Q: The target is a DUF7344 domain-containing protein from Haloterrigena.

Target sequence: MTNEGVSQDVALRLLSHAYRRALLECLDRHDAPVSLADAAADVARKCKGKPAPDISDAEIERINLSLHHSHVPRLSARDAVAYDRDRKTVTLTERGERVIAVHDRVSAD

Starting minibinder: STPGDRKFDRAEREARRVARDALNAANLSPRQRKEIEKQAKILLDFIEEVHKDSKDDEDDEEWENFFGPFMRAHRAISKKIRAIARAR

Modelled complex:
């Protein structure tokens, strides 16, 4: 029986982009809403392969753009995250937790 | 090519046209030129990223859920590029 809110095919599609995977991991580490700016910095640290001081503001700006206008909308459309427009914060949902669980099974660390 | 591919190709052509027009503005300073080139690269890289990510979308509802936000960002950056060309 598949999980009622997320199919494996949907989860794998959401997980197909490195920025979406890194965002979900960032949110999973927090018990409270994460600002999109803080999330972008976290995603940059995970995905750029260099120390935080070496990551430029331009790189973080580009990632913030992608999170705000592409990845958050894709995740939100599937109820994997919740976005607060007024506070510009993102929260992992229970459905998002199930998406991460699919990743852990498929990756078989 | 798919209808989605044609939409992204149009978005790319429009972005390149906006950048070209801005770079051809009269009295453009070296600082303005550098900033326009930076914003144009951000926009073109964003278009390419979203285009590649969209190839797995299978229905019109998924398409509509993300293409609107994409085009809003495209318009916002294009407006910024044009404004830089007019700044003092």
């Amino acid at each position: 029986m598949t999980n009622e809110g997320v199919s494996q095919d949907v989860a794998l599609r959401l997980l197909s982009h490195a920025y979406r995977r890194a965002l979900l991991e960032c949110l999973d580490r927090h018990d409270a809403p994460v600002s999109l700016a803080d999330a972008a910095a976290d995603v940059a640290r995970k995905c750029k392969g260099k120390p935080a001081p070496d990551i430029s503001d331009a790189e973080i700006e580009r990632i913030n753009l992608s999170l705000h206008h592409s990845h958050v909308p894709r995740l939100s459309a599937r109820d994997a995250v919740a976005y607060d427009r007024d506070r510009k914060t993102v929260t992992l949902t229970e459905r998002g937790e199930r998406v991460i669980a699919v990743h852990d099974r498929v990756s078989a660390d | 090519s798919t209808p989605g591919d044609r939409k992204f190709d149009r978005a790319e052509r429009e972005a390149r046209r906006v950048a070209r027009d801005a770079l051809n503005a009269a009295n453009l300073s070296p600082r303005q030129r550098k900033e326009i080139e930076k914003q144009a690269k951000i926009l073109l890289d964003f278009i390419e990223e979203v285009h590649k990510d969209s190839k797995d979308d299978e229905d019109d509802e998924e398409w509509e859920n993300f293409f609107g936000p994409f085009m809003r960002a495209h318009r916002a950056i294009s407006k910024k590029i044009r404004a830089i060309a007019r700044a003092r």

A: Every structure and outcome here is predicted, and none is measured.

Q: Binder A73, in helix 3, rests against target H69. What's A73W likely to do to binding?

A: Likely diminish it greatly. The variant has no reliable bound structure, so its contacts are unknown. Tryptophan is probably too bulky for a spot where the helix runs close to the target.

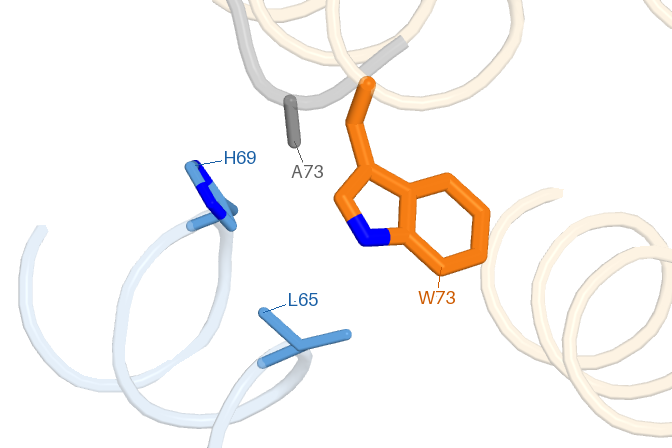
A73W beside target L65 and H69, with the old side chain in gray, the new one in orange and target residues in blue. The close-ups each come from a single predicted structure, whose polar contacts are dashed; only those that persist from model to model count as bonds in the text.

Q: Binder F70, also in helix 3, only grazes target H69. Good or bad for binding: F70S?

A: Neither, by prediction, so F70 stays. Serine grazes the same histidine, while binder K38 gains a salt bridge to target E61 and binder F66 meets target P73. The ring at position 70 seems to contribute little directly.

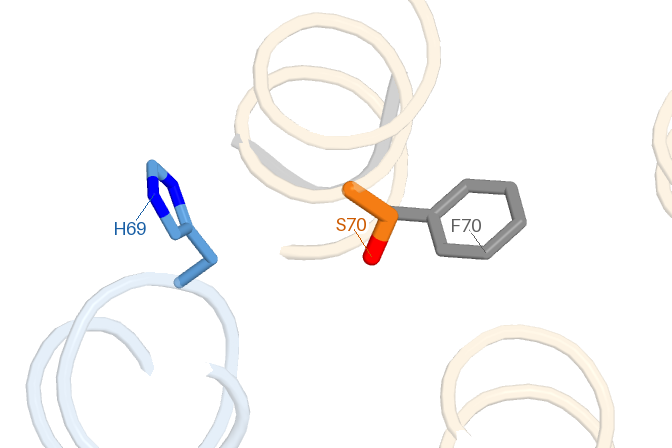
F70S beside target H69.

Q: Binder D53, in helix 2, lies against target H17 and forms salt bridges with target R20 and R74. Is D53L better, worse or a tie?

A: Predicted to be far worse, with no dependable placement on the target. Leucine is branched like aspartate but uncharged, so it presumably leaves those arginines facing a greasy group where they had a countercharge.

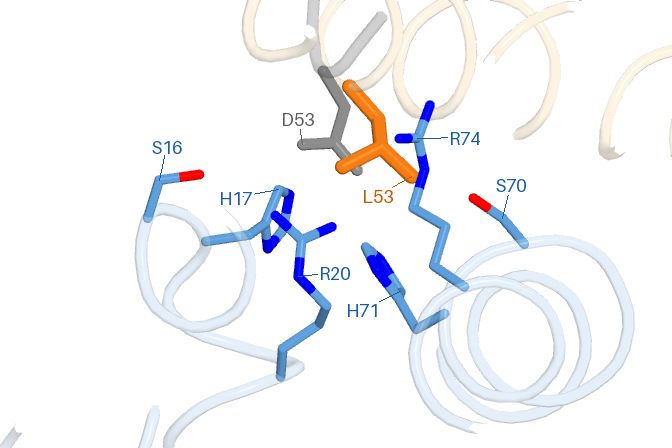
D53L among target S16, H17, R20, S70, H71 and R74.

Q: Back at binder A73, next to target H69, would swapping the working design for the A73L variant improve our hit?

A: No, a large predicted setback, and no clear binding mode emerges. Leucine is smaller than tryptophan and favors helices, so the likely problem is a lack of room for much beyond a methyl group.

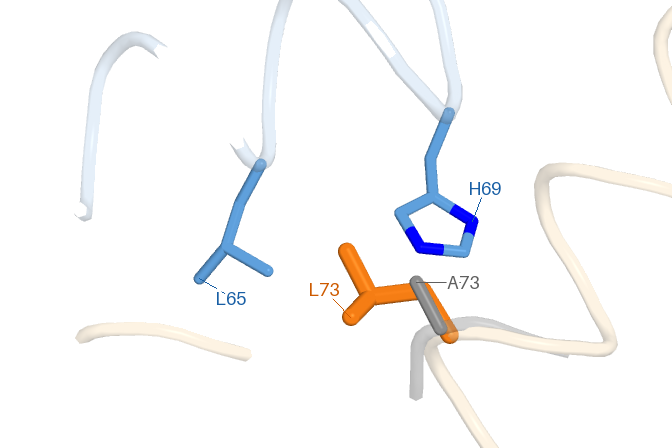
A73L beside target L65 and H69.

Q: In helix 3, binder F66 leans on target R74, while binder R72 has no consistent target contact. What's F66T/R72K likely to do to binding?

A: Likely enhance it, and this becomes the working design. Binder T66 still leans on target R74, and binder K72 still has no steady partner. The contacts don't explain the gain, and neither mutation can take the credit alone.

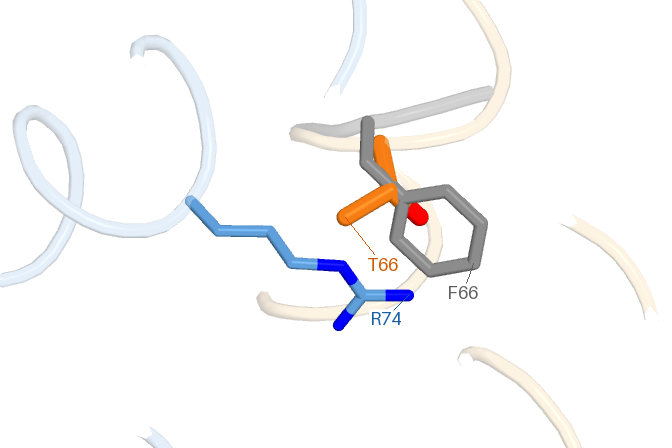
F66T beside target R74.

Q: Binder I77, further along helix 3, sits against target L65. Good or bad for binding: I77V?

A: Good, by a large predicted margin, so it is carried forward. Valine keeps the contact with target L65. It is hydrophobic and beta-branched like isoleucine but one carbon smaller, which may let the helices settle more snugly. Consistent with that, binder E49 now also presses against target H17.

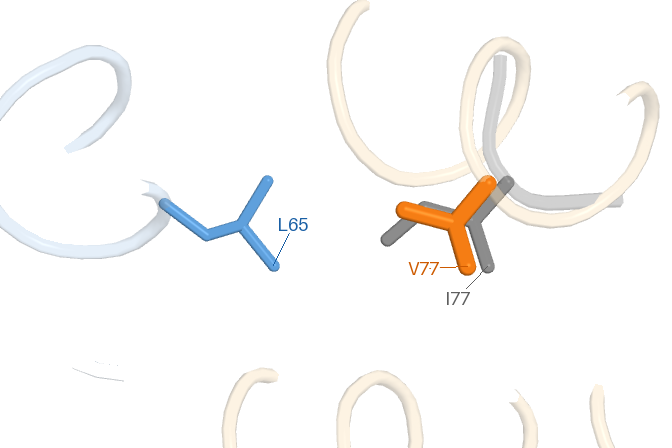
I77V beside target L65.

Q: Binder loop residue D57 forms a salt bridge with target R74, and binder P69 in helix 3 touches target H69 and P73. How would you tag D57E/P69D: better, worse or tie?

A: Worse, and by a lot in the predictions. Binder E57 hardly reaches target R74, and binder D69 keeps only target P73. Binder D45 also loses its packing and backbone hydrogen bond with target R62, and binder E49 its hydrogen bond to target H17. The longer acid may misplace the charge, or aspartate may suit proline's nonpolar contact poorly; the two effects can't be separated.

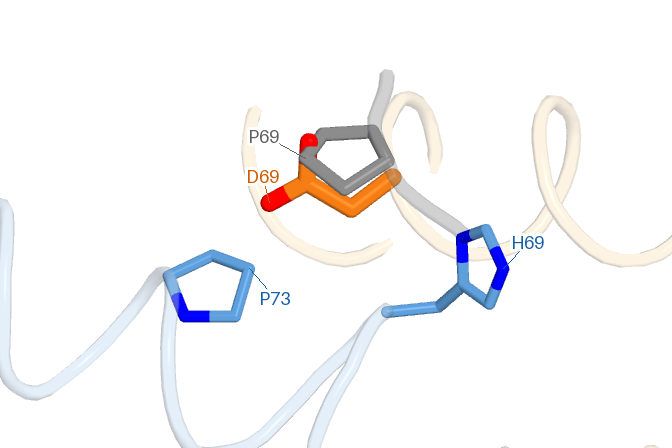
P69D beside target H69 and P73.

Q: Binder E58, in the loop, pairs its charge with target R13, and binder V77 touches target L65. Would moving to E58Y/V77M improve the working design?

A: No, it is expected to be a major setback. The tyrosine only brushes target R13, while the methionine still meets target L65. Binder K38 loses contact with target A58, and binder Q39 and I42 with target E61. The missing salt bridge could be responsible, as could a longer side chain nudging the binder away near target L65.

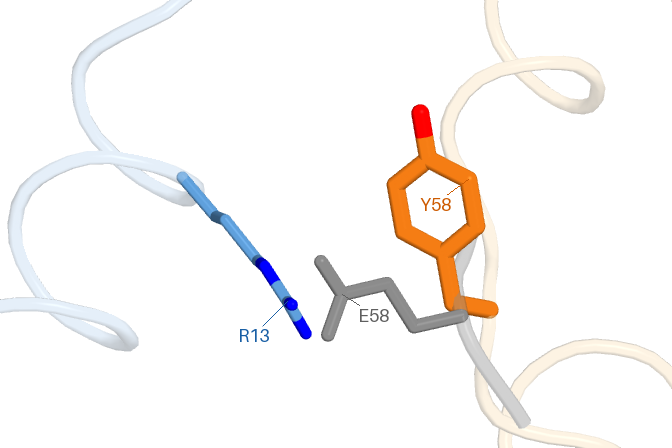
E58Y beside target R13.

Q: In helix 2, binder F46 lies across target L65 and S66, and binder S54 hydrogen-bonds to target R74. What's F46R/S54E likely to do to binding?

A: Likely weaken it severely, leaving no trustworthy model of the complex. Arginine puts a charge on a partly hydrophobic patch near target R62, which is a plausible cause. Glutamate may also disrupt the serine's hydrogen bond, so the blame is uncertain.

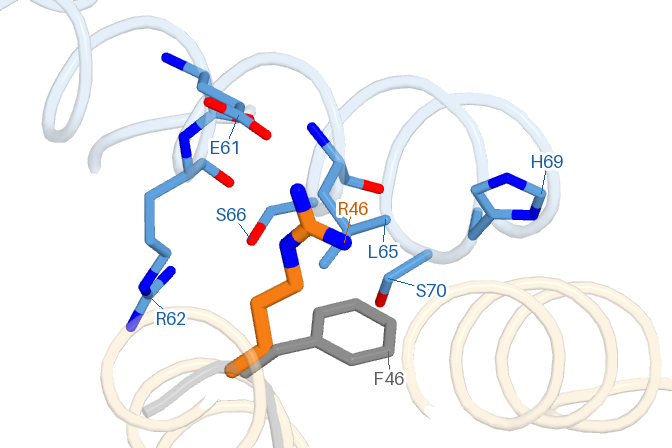
F46R laid onto the earlier design's pose, with target E61, R62, L65, S66, H69 and S70.

Q: Binder T66 rests on target R74. Good or bad for binding: T66Y?

A: Neither good nor bad as modelled, so threonine stays. Tyrosine touches target R74 and reaches target A77. Binder D57 gains a salt bridge to target R13, while binder S54 loses its hydrogen bond to target R74. These changes may cancel, and the position appears to accept both small and aromatic side chains.

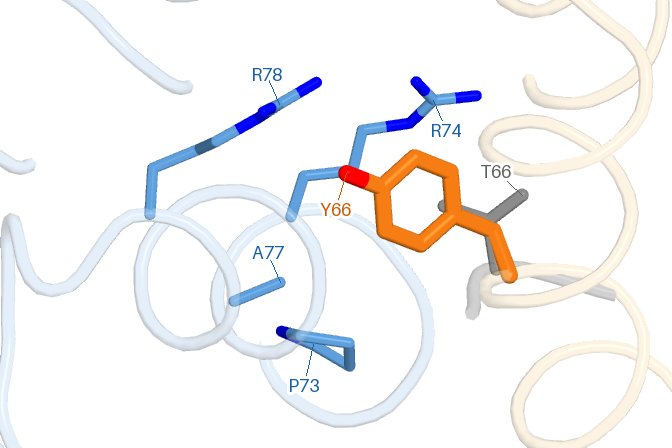
T66Y among target P73, R74, A77 and R78.

Q: Binder E49, in helix 2, hydrogen-bonds to target H17, S66 and H71. It also nestles against target H17, Y19 and R62, forming a salt bridge with the arginine. Better, worse or tie for E49N?

A: Much worse by prediction, with no convincing bound arrangement. Asparagine can make hydrogen bonds, but it is shorter and neutral. It probably can't reach all those partners, and it offers no charge to target R62.

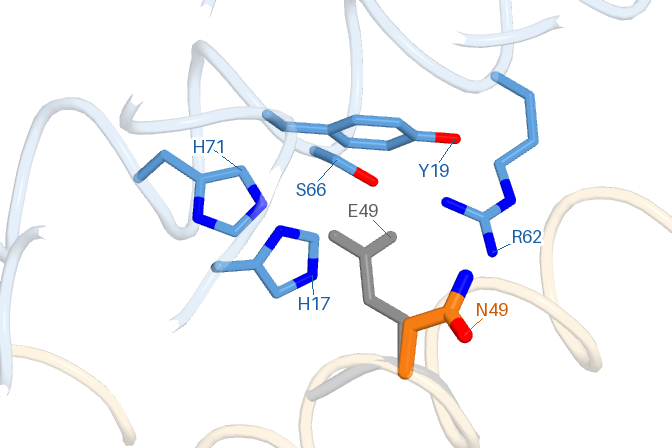
E49N laid onto the earlier design's pose, with target H17, Y19, R62, S66 and H71.

Q: Binder E58 has its salt bridge to target R13, and binder A73 its contact with target H69. Would E58F/A73T be an improvement on the working design?

A: No, the computed result is a steep setback, and the binder's placement is uncertain. Threonine may crowd the histidine, as tryptophan and leucine seem to. However, phenylalanine also removes the loop's charge at position 58, so either mutation could be at fault.

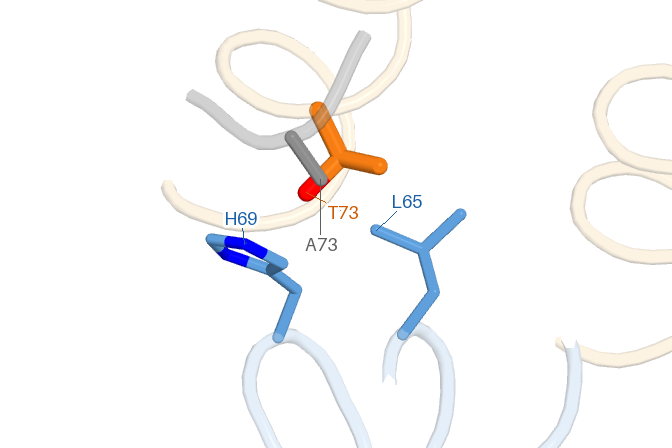
A73T beside target L65 and H69.

Q: Binder F70 still makes only glancing contact with target H69. What's F70Q likely to do to binding?

A: Likely diminish it. Glutamine's contact is just as marginal; binder A73 picks up target L65, and binder S54 loses its hydrogen bond to target R74. Serine is tolerated here in the starting design, so losing the ring is not an obvious explanation. A small shift of the binder is possible, but the cause is unclear.

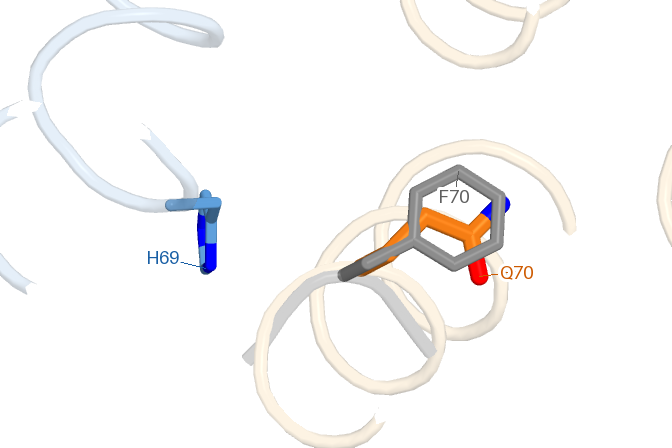
F70Q beside target H69.

Q: Binder I42, in helix 2, fits against target E61 and R62. Good or bad for binding: I42A?

A: Very bad, the predictions say, and no well-defined complex results. Charged side chains have hydrocarbon stems that a hydrophobic residue can cover. Alanine is probably too short to do that, leaving a gap.

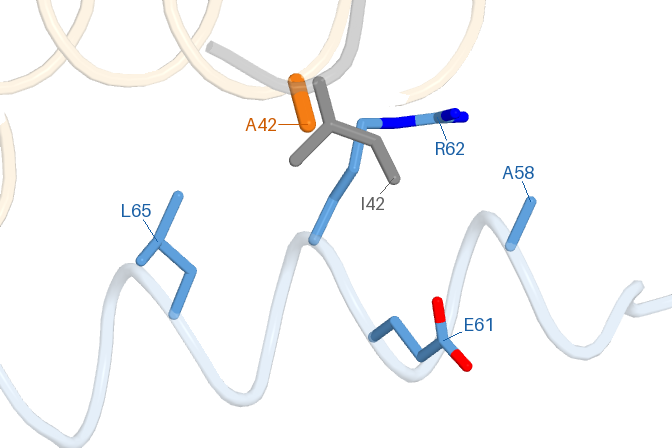
I42A among target A58, E61, R62 and L65.

Q: A73G removes the binder methyl group that meets target H69. Which tag fits: better, worse or tie?

A: Better in the predictions, and it joins the working design. Target H69 now makes backbone hydrogen bonds with binder G73, P69 and F70, the last of them backbone to backbone, though its packing against binder P69 is lost. Glycine usually costs a helix some stability, but here it seems to repay that by letting the backbone approach the histidine.

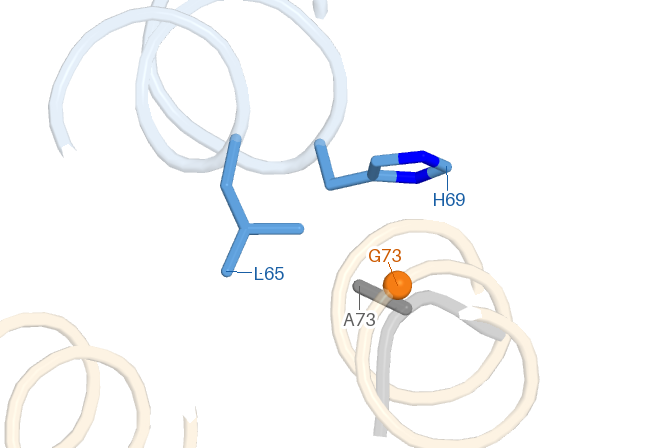
A73G beside target L65 and H69.

Q: Binder P69 and F70 now both have backbone hydrogen bonds with target H69, and the proline also touches target P73. Would switching to P69M/F70Q improve our hit?

A: No, a predicted setback. Binder M69 keeps the contact with target P73, but both hydrogen bonds disappear and binder Q70 only skims target H69. Binder T66 gains a hydrogen bond to target R74, apparently not enough to compensate. The close backbone fit may be disturbed, though F70Q is unfavorable alone in an earlier design, so methionine's share is unknown.

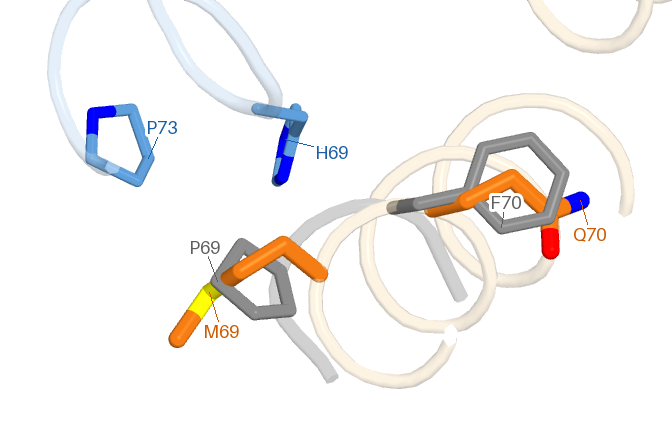
P69M/F70Q beside target H69 and P73.

Q: Which design ranks highest overall?

A: The one carrying F66T/R72K/A73G/I77V. It is predicted to be far better than the start, and its interface is modelled with confidence.

Its sequence: STPGDRKFDRAEREARRVARDALNAANLSPRQRKEIEKQAKILLDFIEEVHKDSKDDEDDEEWENTFGPFMKGHRAVSKKIRAIARAR

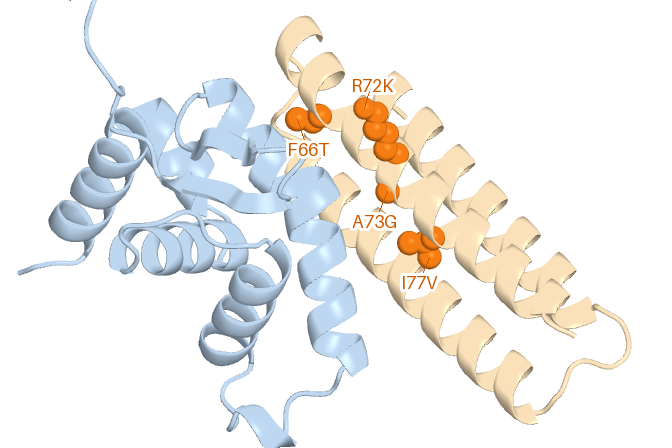
The whole final complex, with the target in pale blue, the binder in pale orange and side chains that differ from the start as orange spheres.

Q: What does this target want from a binder?

A: The predictions favor acidic side chains facing its arginines and histidines. On helix 2, binder E49 engages target H17, R62, S66 and H71, while binder D53 pairs with target R20 and R74. Further salt bridges link binder D57 to target R13 and R74, binder E62 to target R78, and binder K80 to target E61, although no design isolates their value.

They also favor substantial hydrophobic residues on helix 2: binder I42 against target E61 and R62, and probably binder F46 over target L65, S66 and H69. Helix 3 does better with less bulk, with glycine at binder position 73 beside target H69 and valine at 77 against target L65. Binder position 66 is more forgiving, accepting threonine or tyrosine, while binder P69 and F70 are safest retained.

The clearest things to avoid in the binder are enlarging position 73, trimming I42 to alanine, and replacing E49 or D53 with neutral residues. Arginine at 46, aromatics at 58 and methionine at 77 are also suspect, but each appears only alongside another mutation.